# Editing a minibinder against an ABM domain-containing protein

The target is an ABM domain-containing protein.

Target sequence: MIRVLIERHIAETLESAYEVRARKVLQQAVSAPGFISGETLVDARDPNHRLTLSNWRSEMDWDHWYRSEERKELMAELVPMMDQDETITVLFQS

Starting binder sequence: MSKEEEAKKLFQKAARIFAEWFDKNLGDPKGNPEYIDTVFSLLLEAAVKGDEEGYRKFIEELREVAGGDEEVVEELKELADRILEVWR

Structure prediction before any mutation:
């Protein structure tokens, strides 16, 4: 089992448009092979700094979802709502 | 700068201008999230896919809502035109 941390920053004024689209990305990820669970979090000091923490059965399953055409299509609508590139950290228990 | 990055910057500029205009004239954009999302979805189709139909519908919606303020309509139309030109 692995964990994936995704960090994103919402462009000013696009918070609602971001949330609608970010929810769609997570909802599609729930259907991907190897998805276990996910949650979204908000930075207490910067409400436009959003984090997603998900659990996957394997790094291969995560990579397959990450490279999928479904994800690419959804991300094409989400990326314009962000003022910087997302940061992705793949994690395992030490 | 890539075409995607240029179109994104133009989209975000247009979105900021419309949201500020909306706040001043119609009330807090955060209190009207579904309407704002609907309008920006039309512009986003132009920005992401080069979709001329989305652009045309965005201009129609903009004129219906802000047609009495020709300065904001012209500014937003110019930005939408530039977004489509990025993809041509």
């Amino acid at each position: 089992m692995i964990r994936v941390l995704i960090e994103r920053h919402i462009a000013e004024t696009l918070e609602s448009a971001y949330e609608v689209r970010a929810r769609k990305v997570l909802q599609q990820a729930v259907s991907a092979p190897g998805f276990i669970s996910g949650e979204t979090l908000v930075d207490a000091r910067d409400p436009n700094h959003r984090l997603t923490l998900s659990n996957w059965r394997s790094e291969m399953d995560w990579d397959h979802w990450y490279r999928s055409e479904e994800r690419k299509e959804l991300m094409a609508e989400l990326v314009p709502m962000m003022d910087q590139d997302e940061t992705i950290t793949v994690l395992f228990q030490s | 700068m890539s075409k995607e990055e240029e179109a994104k910057k133009l989209f975000q500029k247009a979105a900021r201008i419309f949201a500020e205009w909306f706040d001043k004239n119609l009330g807090d954009p955060k209190g009207n999230p579904e309407y704002i999302d609907t309008v920006f979805s039309l512009l986003l189709e132009a920005a992401v896919k080069g979709d001329e139909e989305g652009y045309r519908k965005f201009i129609e919606e903009l004129r219906e809502v802000a047609g009495g303020d020709e300065e904001v309509v012209e500014e937003l139309k110019e930005l939408a035109d530039r977004i489509l030109e990025v993809w041509r």

Every structure here is a computer model, and every effect on binding is predicted from those models rather than measured.

## Helix 2 and the target's nonpolar surface

In the starting binder, Phe40 of helix 2 rests against target Leu14, while loop residue Gly50 makes no lasting contact. After F40V+G50N, is the binder predicted to attach better than before?

Yes, it is predicted to attach better. Val40 reaches both Leu14 and Met81 of the target, and Asn50 stays uninvolved. Binder Lys49 gains a salt bridge to target Glu77, although binder Glu45 also comes near that like charge and binder Lys8 leaves target Val79. The smaller valine may let the helix settle differently, but neither edit is tested alone. Both are kept in the template, the best design so far, from which each new candidate is made.

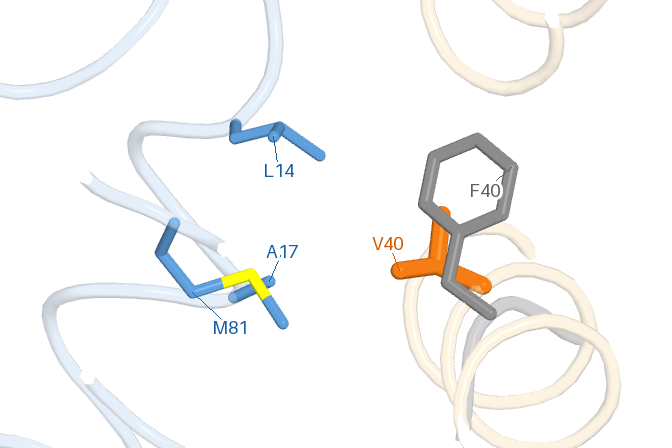
F40V beside target Leu14, Ala17 and Met81, with the old side chain gray, the new one orange and target residues blue. Only one of the repeated predictions is pictured each time, with dashes for its possible hydrogen bonds; the text goes by what most predictions agree on, which may be fewer bonds.

Farther along helix 2, binder Val48 only grazes target Ala76 and Pro80. Does V48G favour binding in the model or disfavour it?

It disfavours predicted binding, so Val48 stays. Gly48 has no regular partner, and target Glu77 loses both its packing with binder Leu44 and its salt bridge with binder Lys49. Binder Gln12 picks up target Ala11 and binder Glu45 no longer sits near Glu77, but these changes apparently do not compensate. Flexible glycine may loosen this end of the helix.

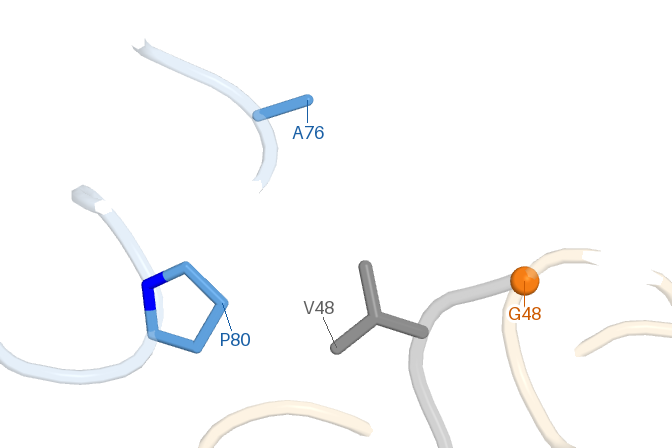
V48G with target Ala76 and Pro80.

## The nonpolar centre

Binder Phe11, in helix 1, lies against target Pro80 and Met81. Is the F11L candidate expected to be worse at binding than the template?

Yes, it is predicted to be far worse and is dropped. The model cannot place it reliably on the target, so there are no new contacts to read. Leucine is still hydrophobic, which suggests that the site depends on the particular shape of the phenyl ring.

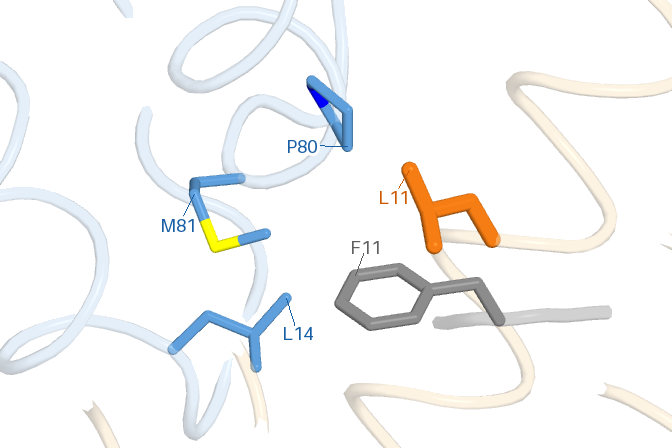
F11L with target Leu14, Pro80 and Met81.

Binder Glu4, early in helix 1, has no stable contact, whereas binder Val40 touches target Leu14 and Met81. What happens to predicted affinity when E4A+V40L is introduced?

It falls sharply, no dependable binding arrangement emerges, and neither edit is kept. Leucine branches farther from the backbone than valine and may fit poorly here. That makes V40L the likelier cause, though the pair does not isolate it.

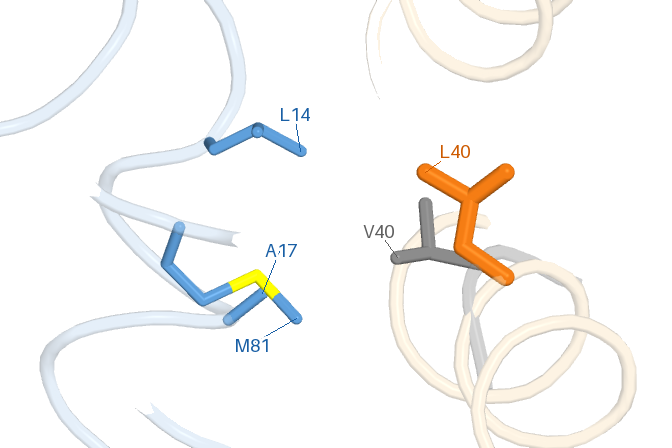
V40L with target Leu14, Ala17 and Met81.

The template still has Phe11 against target Pro80 and Met81. By the model's best estimate, does F11W strengthen, weaken or preserve binding?

It weakens binding greatly, by this estimate, and leaves the binder's position uncertain. Tryptophan is aromatic too, but its double ring is probably too bulky for the space, so an aromatic side chain alone seems insufficient. Phe11 remains.

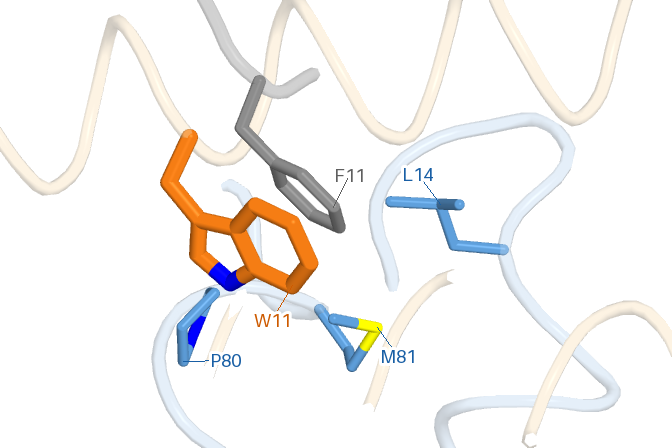
F11W with target Leu14, Pro80 and Met81.

## The polar rim and the binder's loop

Binder Asp37, in helix 2, forms a salt bridge with target Arg21. After D37S, is the binder expected to attach better?

No, it is expected to attach far less well, and the edit is discarded. No trustworthy complex is found. Serine can form hydrogen bonds but carries no charge, so the likely cost is leaving target Arg21 without an acidic partner.

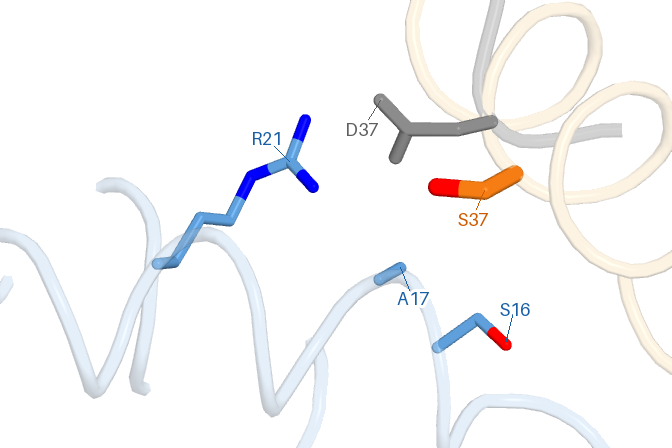
D37S with target Ser16, Ala17 and Arg21.

In helix 1, binder Lys8 touches target Pro80 and hydrogen-bonds to the backbone of target Met82, while binder Arg16 brushes target Thr13. Binder Asp37 still pairs with target Arg21. Does K8Q+R16P+D37H favour or disfavour predicted binding?

It strongly disfavours it, with no clear placement on the target, and the template stands. Proline tends to break a helix, histidine removes the negative charge at position 37, and glutamine shortens the reach of position 8. Any of these could contribute.

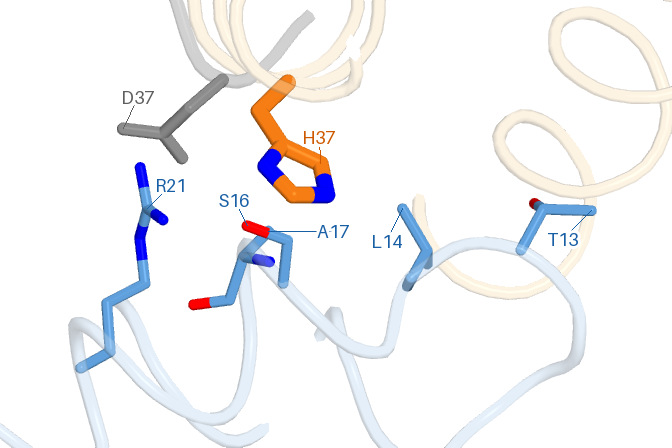
D37H, overlaid on the template's pose, with target Thr13, Leu14, Ser16, Ala17 and Arg21.

Binder Lys8 retains its contacts with target Pro80 and Met82, binder Pro29 sits in a loop without a steady partner, and binder Ser41 in helix 2 hydrogen-bonds to target Arg21. Is K8Y+P29Y+S41D predicted to bind worse than the template?

No, it is predicted to bind better, and all three edits are carried forward. Tyr8 gives up the backbone hydrogen bond but covers target Val79 and Pro80. Tyr29 leans on target Thr13 and hydrogen-bonds to its backbone. Asp41 takes over the salt bridge to target Arg21 from binder Asp37. Binder Phe11 also gains target Leu14, and binder Gln12 gains target Ala11. Broader packing with the charge pair preserved is a plausible reason, but no single edit can be credited.

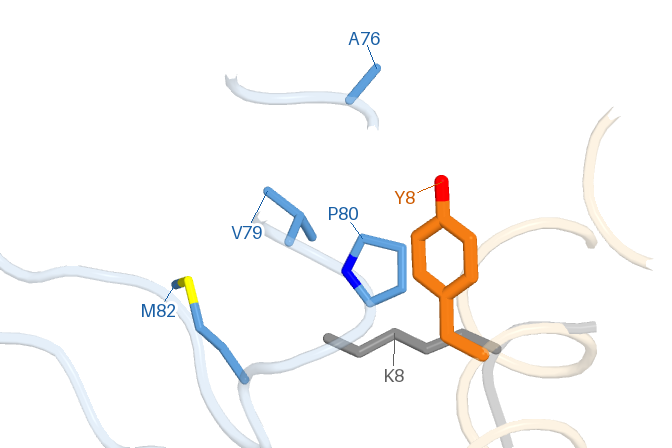
K8Y with target Ala76, Val79, Pro80 and Met82.

## Helix 1 and the approach to helix 2

Binder Phe11 now contacts target Leu14, Pro80 and Met81, and binder Pro33, early in helix 2, just reaches target Ser16. What happens to modelled affinity with F11P+P33K?

It falls steeply, the binder has no reliable orientation, and the candidate is set aside. Proline at position 11 removes the ring and probably distorts helix 1. That could account for the loss, although the effect of Lys33 is unknown.

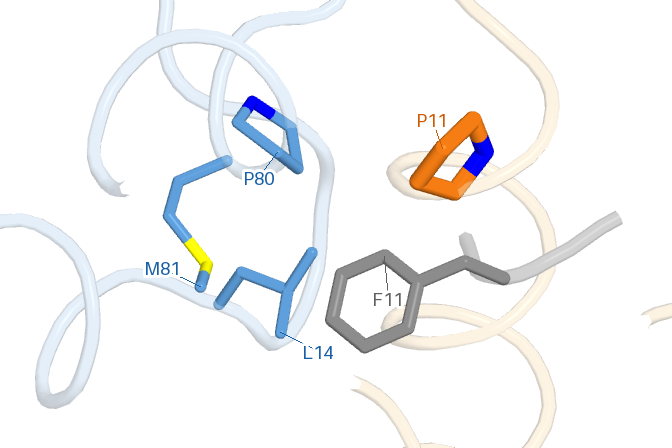
F11P, overlaid on the template's pose, with target Leu14, Pro80 and Met81.

Binder Gln12 touches target Ala11 and hydrogen-bonds to the target backbone at Pro80 and Met82. Binder Asp37 now hydrogen-bonds to target Ser16. Is Q12M+D37E estimated to strengthen, weaken or preserve binding?

It weakens binding severely, by this estimate, and neither edit is retained. The modelled complex is too uncertain to interpret. Methionine lacks the amide needed for glutamine's hydrogen bonds, and the longer glutamate may overshoot target Ser16, but these possibilities cannot be separated.

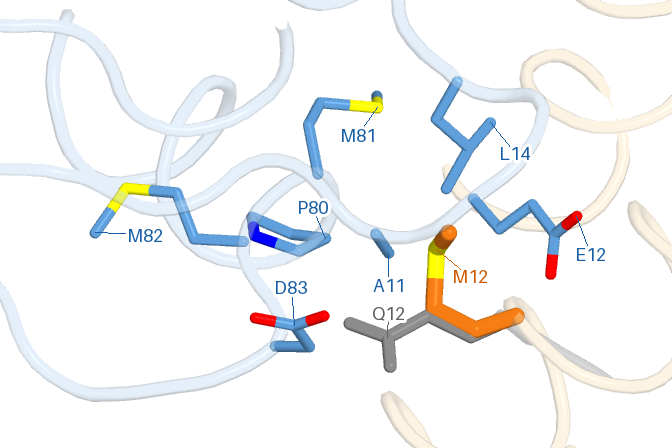
Q12M, overlaid on the template's pose, with target residues including Ala11, Leu14, Pro80 and Met82.

F11M puts a flexible chain where the binder's phenyl ring meets target Leu14, Pro80 and Met81. Is this candidate predicted to attach better?

No, it is predicted to attach much less well, without settling into a definite position. Methionine is nonpolar and adaptable, yet presumably cannot supply the same flat, rigid surface. As with leucine and tryptophan, shape appears to matter, and the template keeps Phe11.

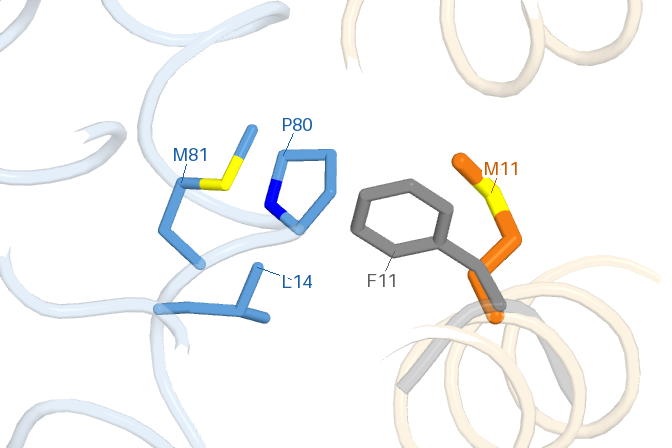
F11M, overlaid on the template's pose, with target Leu14, Pro80 and Met81.

In the binder's loop, Tyr29 rests on target Thr13 and hydrogen-bonds to its backbone. Does Y29D favour or disfavour computed binding?

It disfavours it, though less drastically than the edits at position 11. Asp29 makes no lasting contact, probably because it is too short to reach target Thr13 and has no ring to lay against it. This single edit suggests that Tyr29 contributes in its own right, and the tyrosine stays.

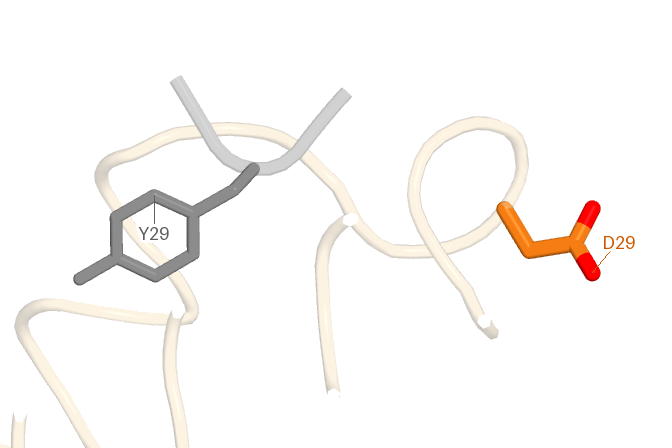
Y29D, with the old binder overlaid on the new pose and no target residue near enough to draw.

## Where both helices meet target Leu14, Pro80 and Met81

Binder Asp37 hydrogen-bonds to target Ser16, and two turns along helix 2, binder Leu44 sits against target Pro80 and Met81. Is D37E+L44R expected to bind worse than the template?

Yes, far worse by prediction, and it is rejected with no convincing complex. Arginine would bring a charge onto a nonpolar patch, which is usually costly. However, D37E also appears in an earlier losing candidate and may share the responsibility.

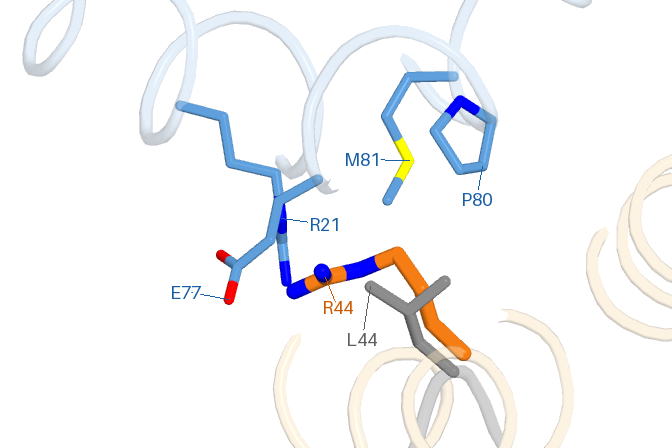
L44R, overlaid on the template's pose, with target Arg21, Glu77, Pro80 and Met81.

Binder Phe11 and Leu44 share target Pro80 and Met81, with Phe11 also reaching target Leu14, while binder Pro33 skims target Ser16. What happens to predicted affinity when F11Y+P33Y+L44Y is introduced?

It drops a long way, the binding geometry is unresolved, and the template is unchanged. Tyrosine adds a hydroxyl at position 11 and both bulk and a hydroxyl at position 44. Crowding or burial of polar groups is plausible, but the three edits cannot be judged individually.

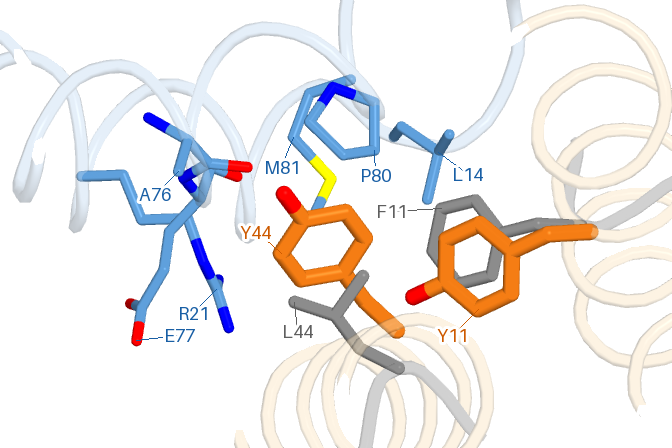
L44Y and F11Y, overlaid on the template's pose, with target residues including Leu14, Glu77, Pro80 and Met81.

Binder Lys30, in the loop, has no consistent contact, and binder Val40 now touches target Leu14. By the best estimate, does K30R+V40L strengthen, weaken or preserve binding?

It weakens predicted binding greatly, giving no secure placement, and is dropped. Both candidates containing V40L fare badly, each alongside an edit outside the contact surface. This points toward a preference for compact valine, although V40L is never tested alone.

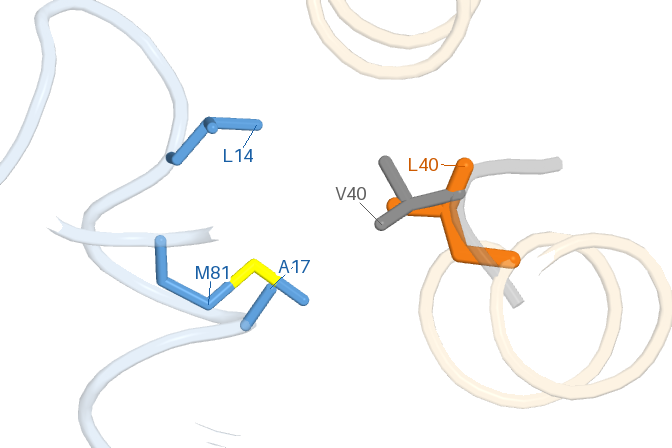
V40L beside target Leu14, Ala17 and Met81.

L44K changes only the binder leucine that covers target Pro80 and Met81. Is the binder predicted to attach better afterwards?

No, it is predicted to attach far less well, and the model cannot say where it sits. Here the loss belongs to position 44 alone. Although target Glu77 is nearby, lysine's charge probably suits the proline and methionine surface poorly, in keeping with the candidates carrying arginine or tyrosine here. Leu44 is retained.

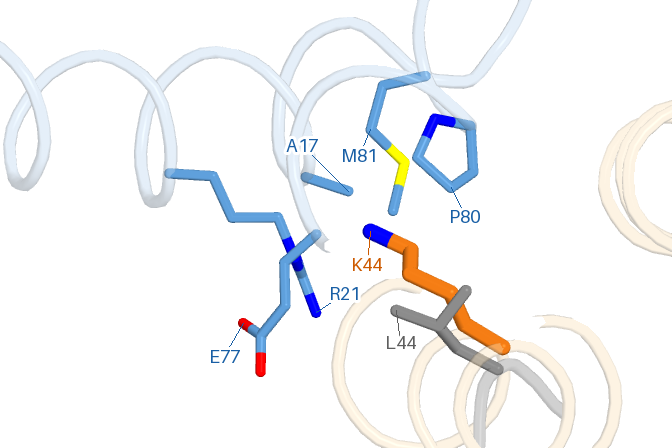
L44K, overlaid on the template's pose, with target Ala17, Arg21, Glu77, Pro80 and Met81.

Binder Ala15, one turn of helix 1 beyond Phe11, sets its methyl group against target Leu14. Does A15G favour or disfavour binding in the model?

It heavily disfavours it, leaving no well-defined complex, and is not adopted. Glycine removes the side chain and makes the backbone more flexible, so lost packing and a less stable helix are both reasonable explanations.

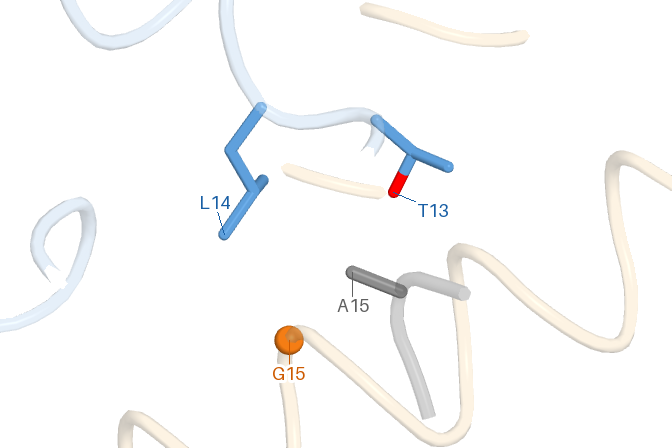
A15G, overlaid on the template's pose, with target Thr13 and Leu14.

A15V instead enlarges the binder side chain that meets target Leu14. Is this candidate predicted to be worse at binding than the template?

No, it is predicted to be better and becomes the template. Val15 keeps the contact with target Leu14, which binder Gln12 now touches as well, and binder Val40 gains target Ala17. Binder Tyr29 loses its hydrogen bond to the backbone of target Thr13. Taken with the glycine result, this suggests that a little more nonpolar bulk fills useful space beside target Leu14.

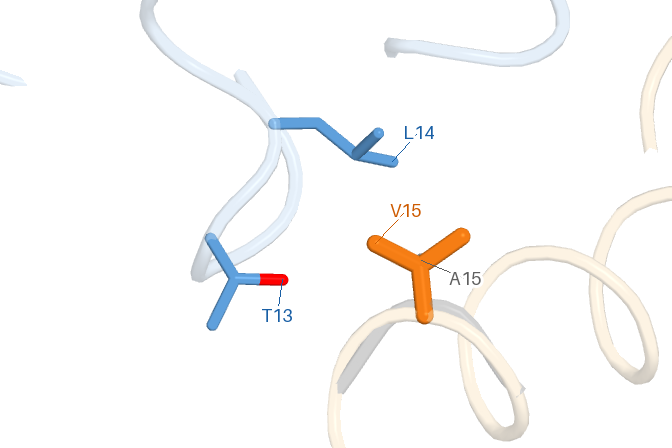
A15V with target Thr13 and Leu14.

## The outskirts of the interface

Neither binder Glu45 in helix 2 nor binder Val86 in helix 4 has a steady target contact in the template. What happens to predicted affinity with E45V+V86I?

It rises, and both edits are kept. Val45 and Ile86 also make no regular contact, so the contacts do not explain the gain. Removing an acid that earlier lay near target Glu77 might ease repulsion, or isoleucine might improve the binder's own packing, but both ideas are conjecture.

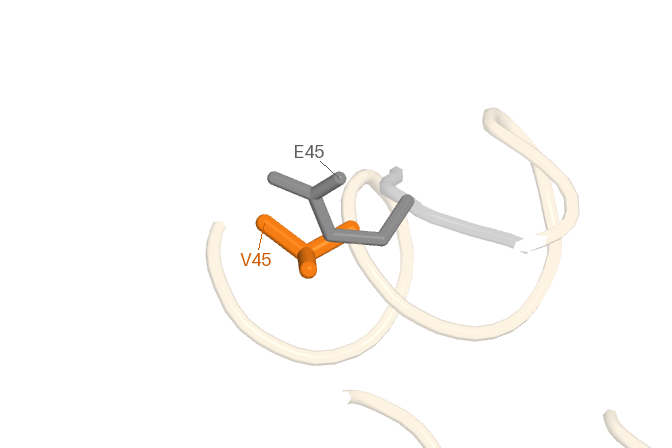
E45V, with no target residue near enough to draw.

## The interface as a whole

That last candidate is the best overall. It carries K8Y+A15V+P29Y+F40V+S41D+E45V+G50N+V86I, has a confidently modelled interface, and is predicted to bind far better than the starting design.

Final binder sequence: MSKEEEAYKLFQKAVRIFAEWFDKNLGDYKGNPEYIDTVVDLLLVAAVKNDEEGYRKFIEELREVAGGDEEVVEELKELADRILEIWR

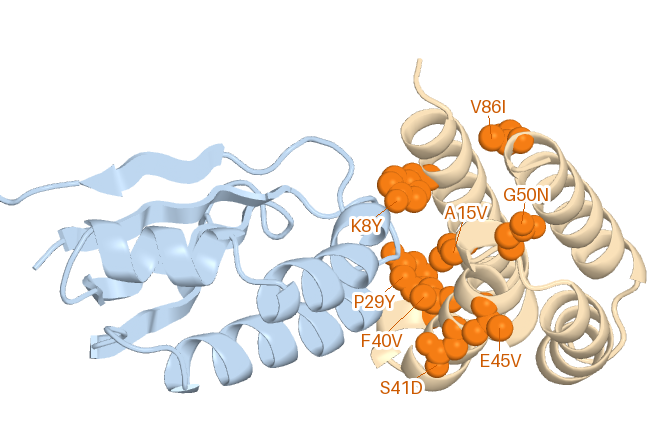
The whole final complex, with the target pale blue, the binder pale orange and side chains that differ from the start as orange spheres.

What does this target want from a binder?

The predictions favour a closely fitted nonpolar centre over target Leu14, Pro80 and Met81. On the binder, that means phenylalanine at position 11, where leucine, methionine and tryptophan all fall well short, and leucine at 44. Valine is preferred to alanine or glycine at 15, and it also appears to suit position 40, which ends up against target Ala17 and Met81.

Around that centre, the predictions favour an acid facing target Arg21, finally supplied by binder Asp41, and a loop tyrosine at 29 against target Thr13. The best model also has binder Gln12 hydrogen-bonding to the target backbone at Pro80 and Met82, binder Tyr8 on target Val79 and Pro80, binder Asp37 bonded to target Ser16, and binder Lys49 paired with target Glu77, although the separate worth of these contacts is untested.

They argue against a positive charge at binder position 44, glycine at helical positions 15 and 48, and replacing Phe11. Less certainly, because those edits come only in combinations, they also discourage proline within helix 1, leucine at 40 and glutamate at 37.